Side-chain changes in an antibody Fv against Immunity protein 10

The site on Immunity protein 10, from Paracoccaceae, mixes two kinds of chemistry. Its strands and loops are crowded with aspartates and glutamates, which are costly to strip of water, yet aromatic and small nonpolar side chains lie among them. A binder has to accommodate both.

Target sequence: MADIEIRAQAFWTDTEDGTIAVGFASSEDPDDGYVLFEGTAGAPVKTVYVEVSDEIFGSDDAIEAVAFTDTGFTLTLTPRAASKFGMVREVEVHVAPDDAGGAAALVALKSLLG

Starting Fv sequence: VH: QITLKESGPTLVKPTQTLTLTCTVSGFRLMFFPIHWIRQPPGKALEWLGVIRKKGDAIYNAAFMSRLTITKDNSKNQVVLTMNNMDPVDTATYYCARFTHQLKAFKYWGQGTLVTVSS VL: DIQMTQSPSSLSASVGDRVTITCKASQDIDDYLAWYQQKPGKAPKLLIYDATSRLTGVPDRFSGSGYGTDFTFTISSLQPEDIATYFCQQTDELPFTFGQGTKLEIK

Structure prediction before any mutation:
Amino acid sequence: MADIEIRAQAFWTDTEDGTIAVGFASSEDPDDGYVLFEGTAGAPVKTVYVEVSDEIFGSDDAIEAVAFTDTGFTLTLTPRAASKFGMVREVEVHVAPDDAGGAAALVALKSLLG
Amino acid sequence: QITLKESGPTLVKPTQTLTLTCTVSGFRLMFFPIHWIRQPPGKALEWLGVIRKKGDAIYNAAFMSRLTITKDNSKNQVVLTMNNMDPVDTATYYCARFTHQLKAFKYWGQGTLVTVSS
Amino acid sequence: DIQMTQSPSSLSASVGDRVTITCKASQDIDDYLAWYQQKPGKAPKLLIYDATSRLTGVPDRFSGSGYGTDFTFTISSLQPEDIATYFCQQTDELPFTFGQGTKLEIK
């Protein structure tokens, strides 16, 4: 059972010179929940910055695992990050299969996490 | 391509209010904080403040009594307003985007020189 | 606020010389330090982040070192295109603060 569930309706991807920022949000209003990943392709996963639903809930070295599915992914935060993020351990993100922006965001995330 | 561009008046008289607009492209403003930084001629850069995703701002205490930063996500614009300008406020004003993974400013606008004189 | 003290204020060197610039923080900032290059009339350009890491595309003659309060920026063999002002920035806490800069000139 995930601590946060995001049925993503808004996406952003931004890639320049190997730097990737990718986000998944419930709506165009950040207050409705989102997850953001920011890092450099090919760099260690521990260097990736993760932010969950509020700018104060952000950290690098926060990813224990990301499990991709046909319809999105589940982010498991490290115990340290979970404590820092208000006892959030698992974030489940759902992406509609026919959403082109969502598909592009998933590709970008896979590229970042490599 | 990520770009930021500052626009506004280049000459302001003492006591007047400065309004500068930062127009961004290549990313979604609603999900990226934007910072304002200025550089007086021949001097160090000074951090002025940041407008956060939610539309609230954090200001450098040295400027907070005169400084307002707002944004309009639909127009990709961030607006800096500084009241009661003085000749010591003559500077090049930049907007910039912080890259958290780098813990640094990778993306800067070209800057706009604002001169405060009679 | 964290004070960043940079030295020297200006430096004159010949092509091929090794150039060293220092930056001192008024408190421990771990490796939360960036180095920028700024040419006249241009925005700052990020060269070094996390005190020692070169941004992609930055020539390997540029390097940084240090941790805590004392930081060094080095150009191993000065080139004509390196004429610029260089400055550090602490990125540990708001307000972000910058060194006053080192103006580098070629003899």

All structures and outcomes here are computed predictions, and none has been tested by experiment. Binder residues carry H: for the heavy chain or L: for the light chain, and residues without a prefix belong to the target. Numbering is sequential along each chain. Each mutant is made from, and compared with, the parent sequence, meaning the best design so far.

The first mutant combines H:Q101R and H:Y107F in CDR-H3. H:Gln101 lies against Glu38 and Gly39 and hydrogen-bonds to Thr40 and, through its backbone, Glu38. H:Tyr107 rests on Glu16. Predicted outcome: far looser binding than the parent sequence. The Fv has no reliable placement on the target. Arginine may be too long for its niche, though the missing tyrosine hydroxyl could also matter.

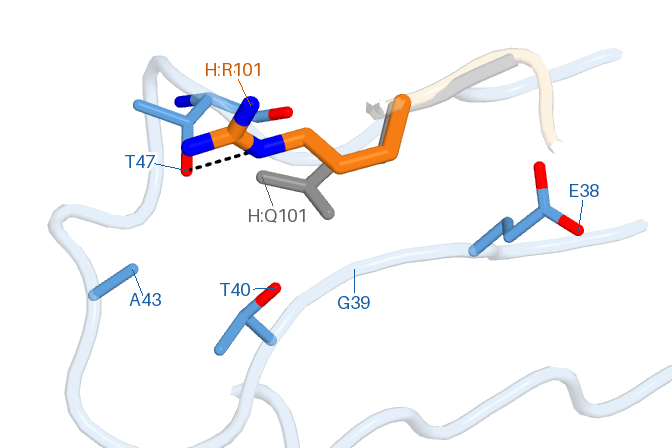
H:Q101R near Glu38, Gly39 and Thr40, with the old side chain gray, the new one orange and target residues blue. In every panel, a dashed line is a polar contact in that particular model; the text goes by what most predictions agree on, which may be fewer bonds.

H:F31E and H:F32D replace neighboring rings in CDR-H1. H:Phe31 touches Trp12, Ala25 and Tyr34, while H:Phe32 touches Trp12 and Ala21. This mutant is predicted to be a far weaker binder than the parent sequence. No dependable complex forms, plausibly because carboxylates cover a nonpolar patch poorly and repel the surrounding acids.

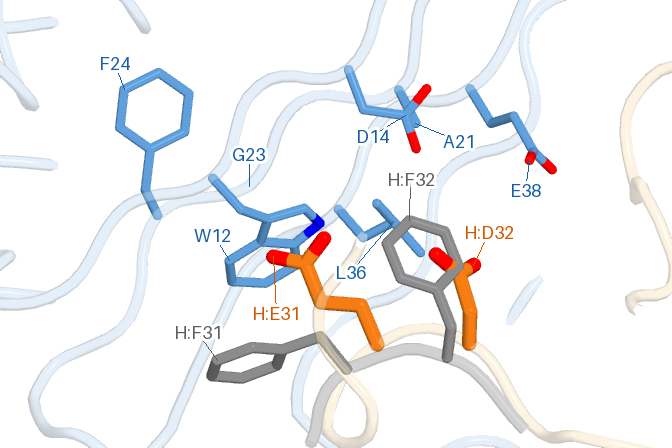
H:F31E and H:F32D laid onto the parent's pose, near Trp12, Asp14 and Ala21.

Next come H:R28K and H:R97F. In CDR-H1, H:Arg28 lies on Trp12, hydrogen-bonds to the Phe11 backbone and pairs with Glu28. In CDR-H3, H:Arg97 forms a salt bridge with Asp14. If both changes are made, the Fv is expected to bind worse. Its position becomes uncertain. Lysine keeps a charge that phenylalanine lacks, so the Asp14 bridge is a suspect, but the changes cannot be separated.

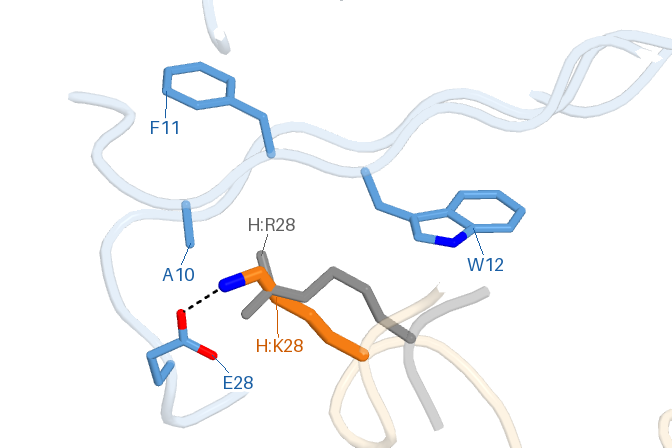
H:R28K beside Phe11, Trp12 and Glu28.

Consider H:T99K with H:H100I, in CDR-H3. H:Thr99 only grazes Thr19 and Glu38, whereas H:His100 leans on Tyr49 and makes a backbone hydrogen bond to Glu38. The pair hurts predicted binding badly. There is no trustworthy structure to inspect, but a long lysine or a branched isoleucine might distort the loop where it meets the target's strands.

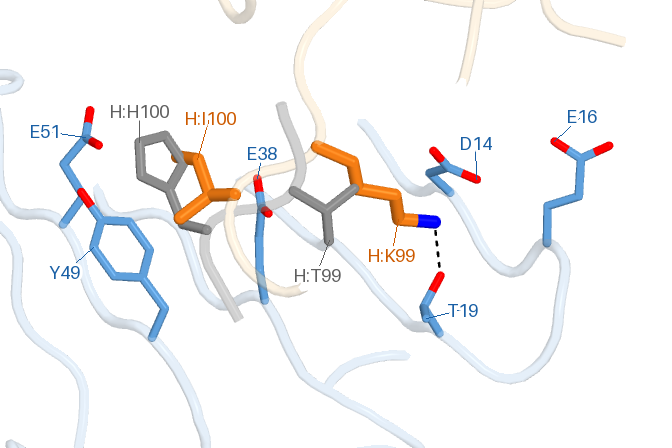
H:T99K and H:H100I near Thr19, Glu38 and Tyr49.

H:F31L alters the ring on Trp12, Ala25 and Tyr34, and H:R52Q alters a CDR-H2 arginine lying against Glu55. The computed affinity trails that of the parent sequence by a wide margin. No clear binding mode emerges. Leucine may be a poor substitute for a flat ring, or the lost charge may reduce attraction to the acidic loop.

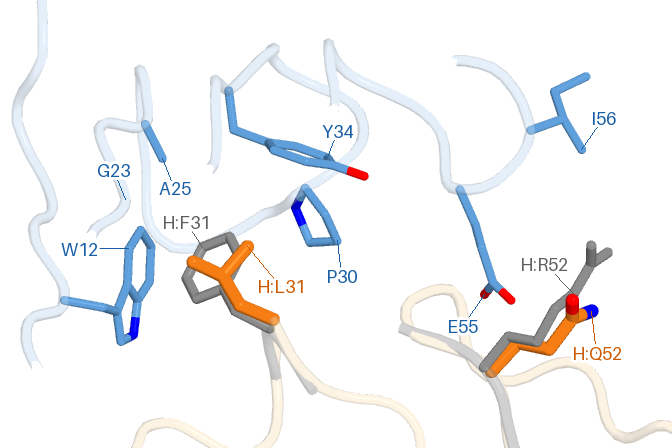
H:F31L and H:R52Q with Trp12, Ala25, Tyr34 and Glu55.

H:R28Q and H:F31P both change CDR-H1 residues that touch Trp12, the arginine also reaching Phe11 and Glu28. Modelled binding after these changes is worse than that of the parent sequence. The new contacts are unresolved. Proline removes the aromatic ring and restricts the backbone, either of which could contribute, as could the glutamine.

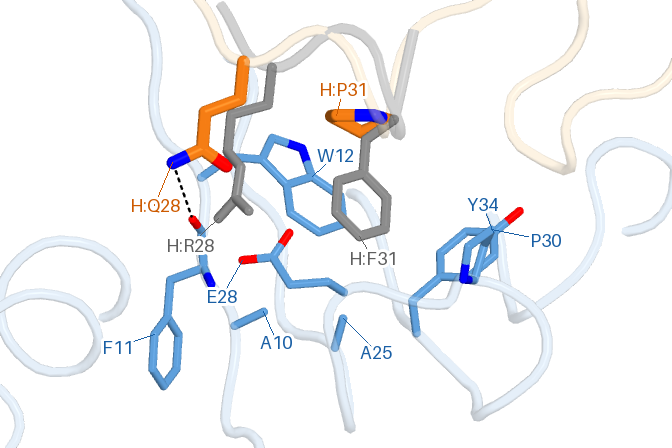
H:F31P and H:R28Q around Phe11, Trp12, Glu28 and Tyr34.

H:F31E is now paired with H:K54R. H:Phe31 covers the Trp12 patch, and H:Lys54 in CDR-H2 forms salt bridges with Asp31 and Asp54. Predicted outcome: a much looser binder than the parent sequence. The Fv finds no convincing fit. Since arginine preserves the positive charge, the acid at H:31 is the likelier cause.

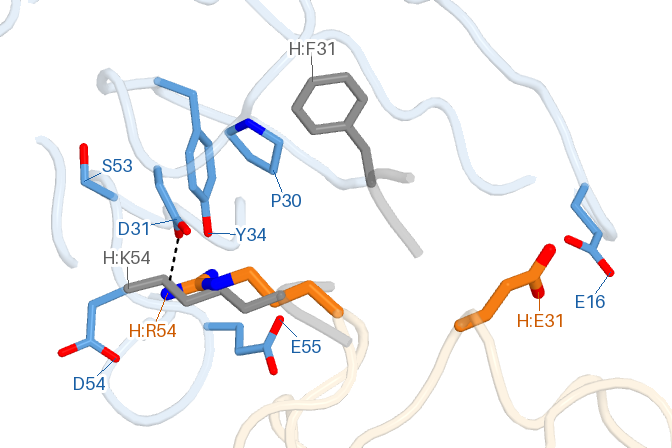
H:K54R and H:F31E near Asp31, Tyr34 and Asp54.

H:F31Y adds a hydroxyl to the ring touching Trp12, Ala25 and Tyr34, while H:R97G removes the side chain paired with Asp14. The mutant is a far weaker binder in the prediction, with no settled orientation. Glycine may loosen the base of CDR-H3 as well as forfeit the bridge, and the hydroxyl may be awkward to bury.

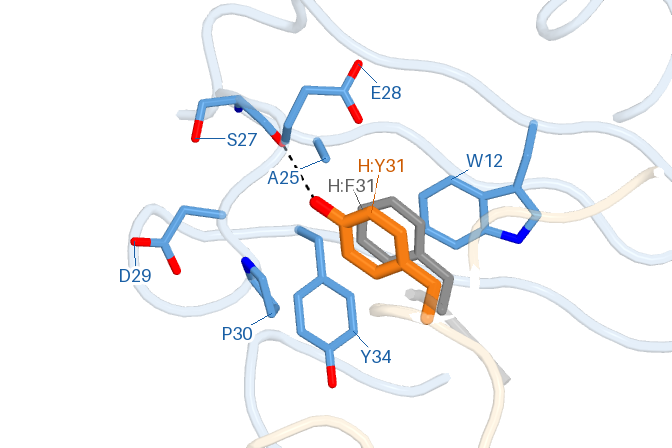
H:F31Y among Trp12, Ala25, Glu28 and Tyr34.

H:M30P changes a CDR-H1 methionine resting on Glu28, and H:Q101N shortens the amide beside Glu38, Gly39 and Thr40. With these changes, the Fv is predicted to bind far better, and this mutant becomes the parent sequence. H:Pro30 sits against the target's Pro30. H:Asn101 keeps the glutamine's contacts except the backbone hydrogen bond to Glu38. H:His100 gains packing and a hydrogen bond with Glu38, and H:Phe31 reaches Glu28. Proline may hold CDR-H1 in a suitable shape, and the shorter amide may let CDR-H3 settle differently.

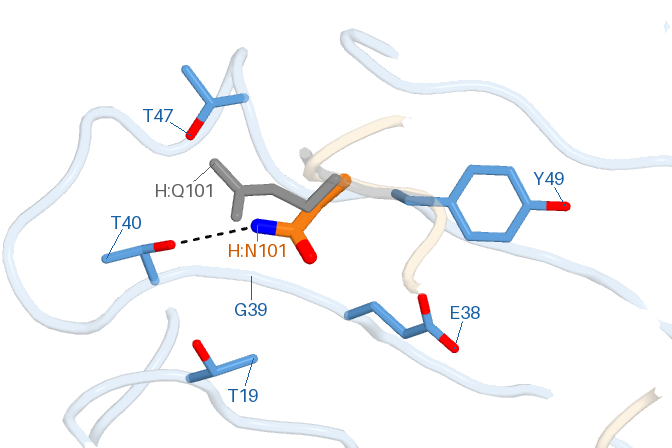
H:Q101N beside Glu38, Gly39 and Thr40.

Take H:R97L with L:T56G. The arginine pairs with Asp14, and L:Thr56 in CDR-L2 touches Asp17. Together the changes hurt predicted binding. H:Leu97 makes no lasting target contact, while L:Gly56 hydrogen-bonds to Asp17, backbone to backbone. Packing appears at Ala10, Asp17 and Thr19, but H:His100 loses its added contacts with Glu38, and H:Lys106 no longer lies against Thr19. The gains probably fail to repay these losses and the missing salt bridge.

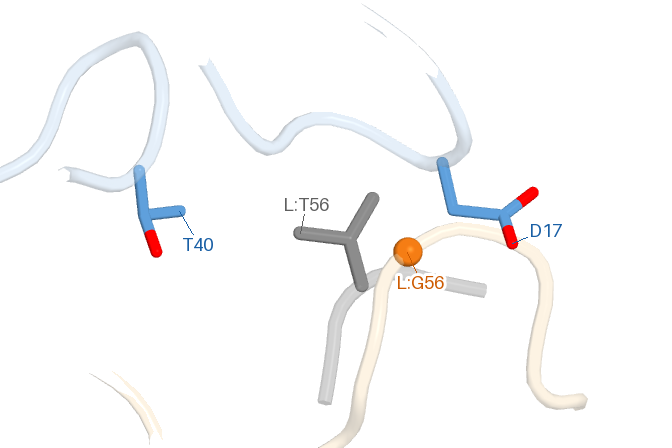
L:T56G with Asp17 and Thr40.

H:K53N comes with L:T56Y. H:Lys53 in CDR-H2 pairs with Glu51, hydrogen-bonds to Tyr34, and meets Glu55 through packing and a backbone hydrogen bond. L:Thr56 touches Asp17. The expected affinity roughly equals that of the parent sequence, which is retained. H:Asn53 trades the salt bridge for another hydrogen bond to Glu55, and L:Tyr56 spreads over Asp17 and Gly18, while H:His100 loses packing on Glu38. The bridge seems either dispensable or compensated.

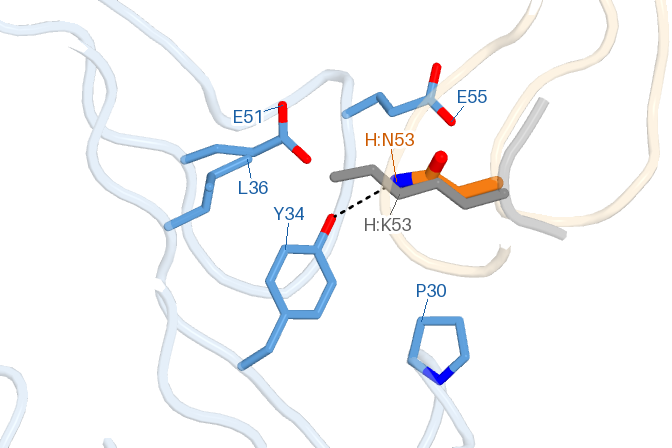
H:K53N near Tyr34, Glu51 and Glu55.

H:F32I replaces the ring on Trp12 and Ala21. It accompanies H:K106R, at a CDR-H3 lysine that lies on Thr19 and hydrogen-bonds to it and to the Glu16 backbone. Computed binding is worse than that of the parent sequence. H:Ile32 has no consistent contact, and H:Arg106 exchanges the lysine's contacts for a salt bridge with Asp17. H:His100 again loses packing on Glu38. An extra ion pair apparently cannot offset reduced coverage of the strands.

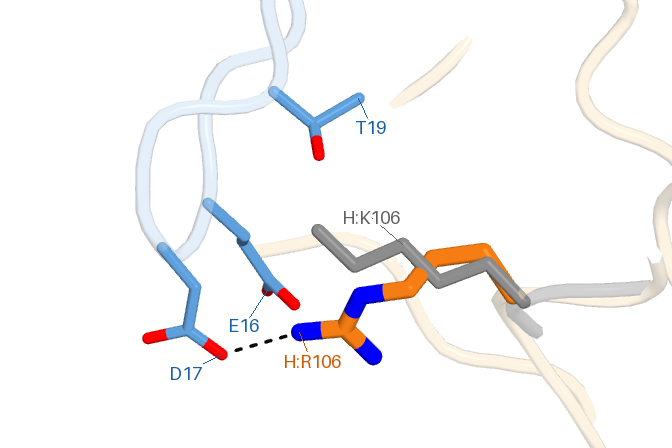
H:K106R beside Glu16, Asp17 and Thr19.

H:R28L and H:K106L put leucines in place of the arginine that meets Phe11, Trp12 and Glu28 and the lysine that meets Glu16 and Thr19. Predicted outcome: tighter binding, so this mutant becomes the parent sequence. The polar bonds go, but H:Leu28 still covers Trp12 and H:Leu106 lies on Glu16 and Thr19. L:Leu55 now touches Asp17, and L:Thr56 reaches Gly18. The old polar bonds may have barely repaid the cost of shedding water, although neither leucine can be credited alone.

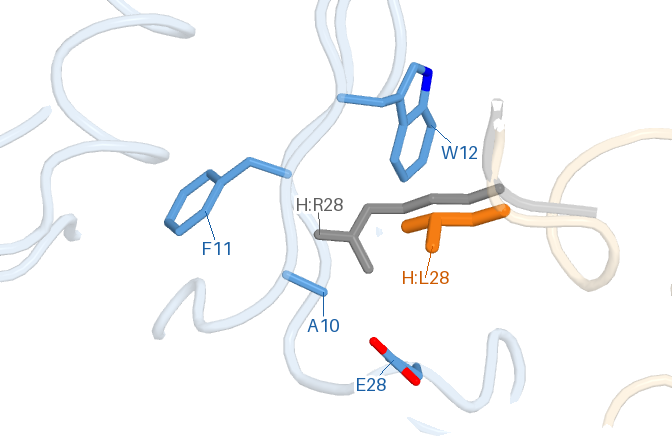
H:R28L with Phe11, Trp12 and Glu28.

H:K53A trims the lysine contacting Tyr34, Glu51 and Glu55, and H:H100K replaces the histidine on Glu38 and Tyr49. The mutant is predicted to be about as effective a binder as the parent sequence and is not carried forward. H:Ala53 keeps only the backbone bond to Glu55, which H:Pro33 now touches. H:Lys100 stays against Glu38 and Tyr49, hydrogen-bonds to the tyrosine and pairs with Glu51. One lysine may be standing in for the other.

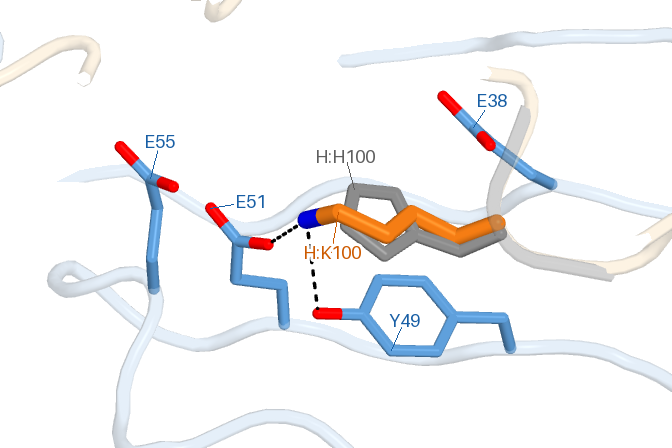
H:H100K near Glu38, Tyr49 and Glu51.

H:F31E is combined with H:K53G. The ring now touches Trp12, Ala25, Glu28, Pro30 and Tyr34, and the lysine contacts Tyr34, Glu51 and Glu55. If both are replaced, the Fv is expected to bind far worse. No credible complex results. Other mutants tolerate losing this lysine, which points toward the glutamate, though glycine's flexibility may add to the damage.

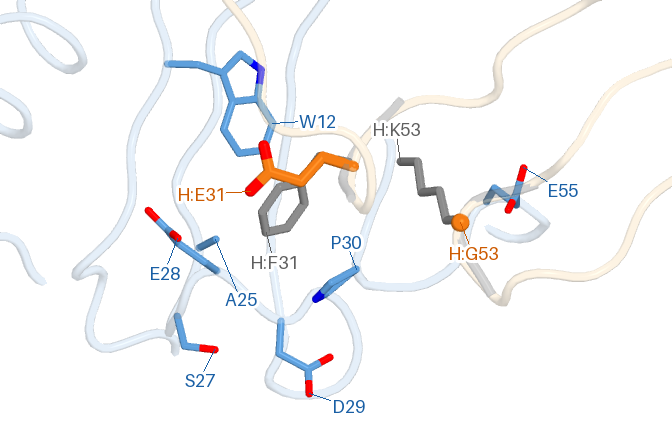
H:F31E and H:K53G laid onto the parent's pose, near Trp12, Ala25, Glu28 and Glu55.

Now consider H:P30M with H:N101Q, which restore starting residues. The proline rests on the target's Pro30, and the asparagine contacts Glu38, Gly39 and Thr40. The reversal greatly hurts modelled binding. H:Met30 touches Glu28 and Pro30, and H:Gln101 regains its backbone bond to Glu38, but H:His100 loses a hydrogen bond to Glu38 and H:Leu106 leaves Glu16. These modest shifts hardly explain so large an effect, so loop rigidity may be involved.

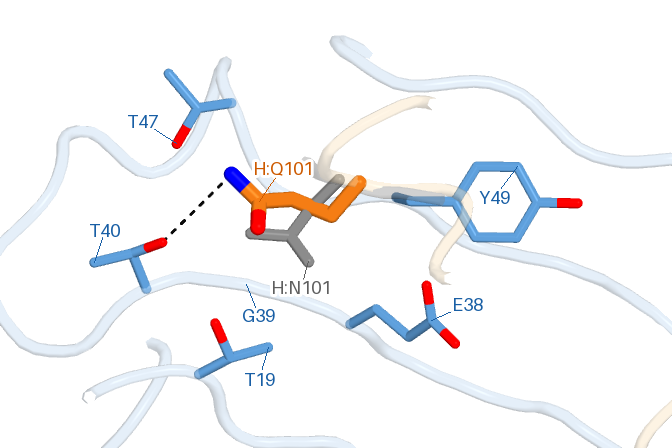
H:N101Q beside Glu38, Gly39 and Thr40.

H:H100K and H:N101Q change the histidine on Glu38 and Tyr49 and the asparagine on Glu38, Gly39 and Thr40. The predicted affinity about matches that of the parent sequence, which stays. Both new residues make backbone bonds to Glu38, with H:Lys100 on Tyr49 and H:Gln101 keeping the asparagine's contacts. Glutamine is tolerated here, suggesting that H:Pro30 matters more in the earlier pair, unless the lysine masks a cost.

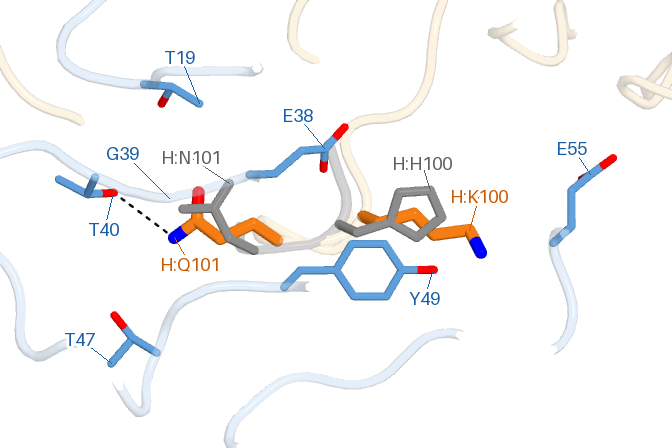
H:N101Q and H:H100K with Glu38, Gly39, Thr40 and Tyr49.

The best design overall carries H:R28L, H:M30P, H:Q101N and H:K106L. It is predicted to bind far better than the starting Fv, and its interface is modelled with confidence.

Final sequence: VH: QITLKESGPTLVKPTQTLTLTCTVSGFLLPFFPIHWIRQPPGKALEWLGVIRKKGDAIYNAAFMSRLTITKDNSKNQVVLTMNNMDPVDTATYYCARFTHNLKAFLYWGQGTLVTVSS VL: DIQMTQSPSSLSASVGDRVTITCKASQDIDDYLAWYQQKPGKAPKLLIYDATSRLTGVPDRFSGSGYGTDFTFTISSLQPEDIATYFCQQTDELPFTFGQGTKLEIK

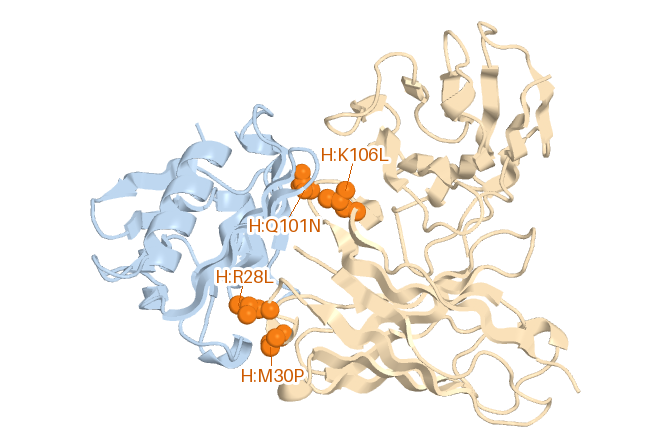
The whole final complex, with the target pale blue, the binder pale orange and side chains that differ from the start as orange spheres.

The predictions favor nonpolar cover around Trp12, supplied by H:Leu28, H:Phe31 and H:Phe32, with H:Pro30 against the target's Pro30. In CDR-H3 they favor H:Arg97 opposite Asp14, leucine at H:106 over Glu16 and Thr19, histidine or perhaps lysine at H:100 against Glu38 and Tyr49, and an amide at H:101 reaching Thr40. The best design keeps a basic CDR-H2 facing Glu51, Asp54 and Glu55, although H:53 accepts asparagine or alanine in the combinations tried.

Because the changes come in pairs, these preferences are inferences. The predictions argue against acids in place of the CDR-H1 rings, other replacements of those rings, and removing H:Arg97. They also give no support to adding positive charge simply because the target is acidic, since the favored design keeps selected salt bridges and trades other charged contacts for nonpolar packing.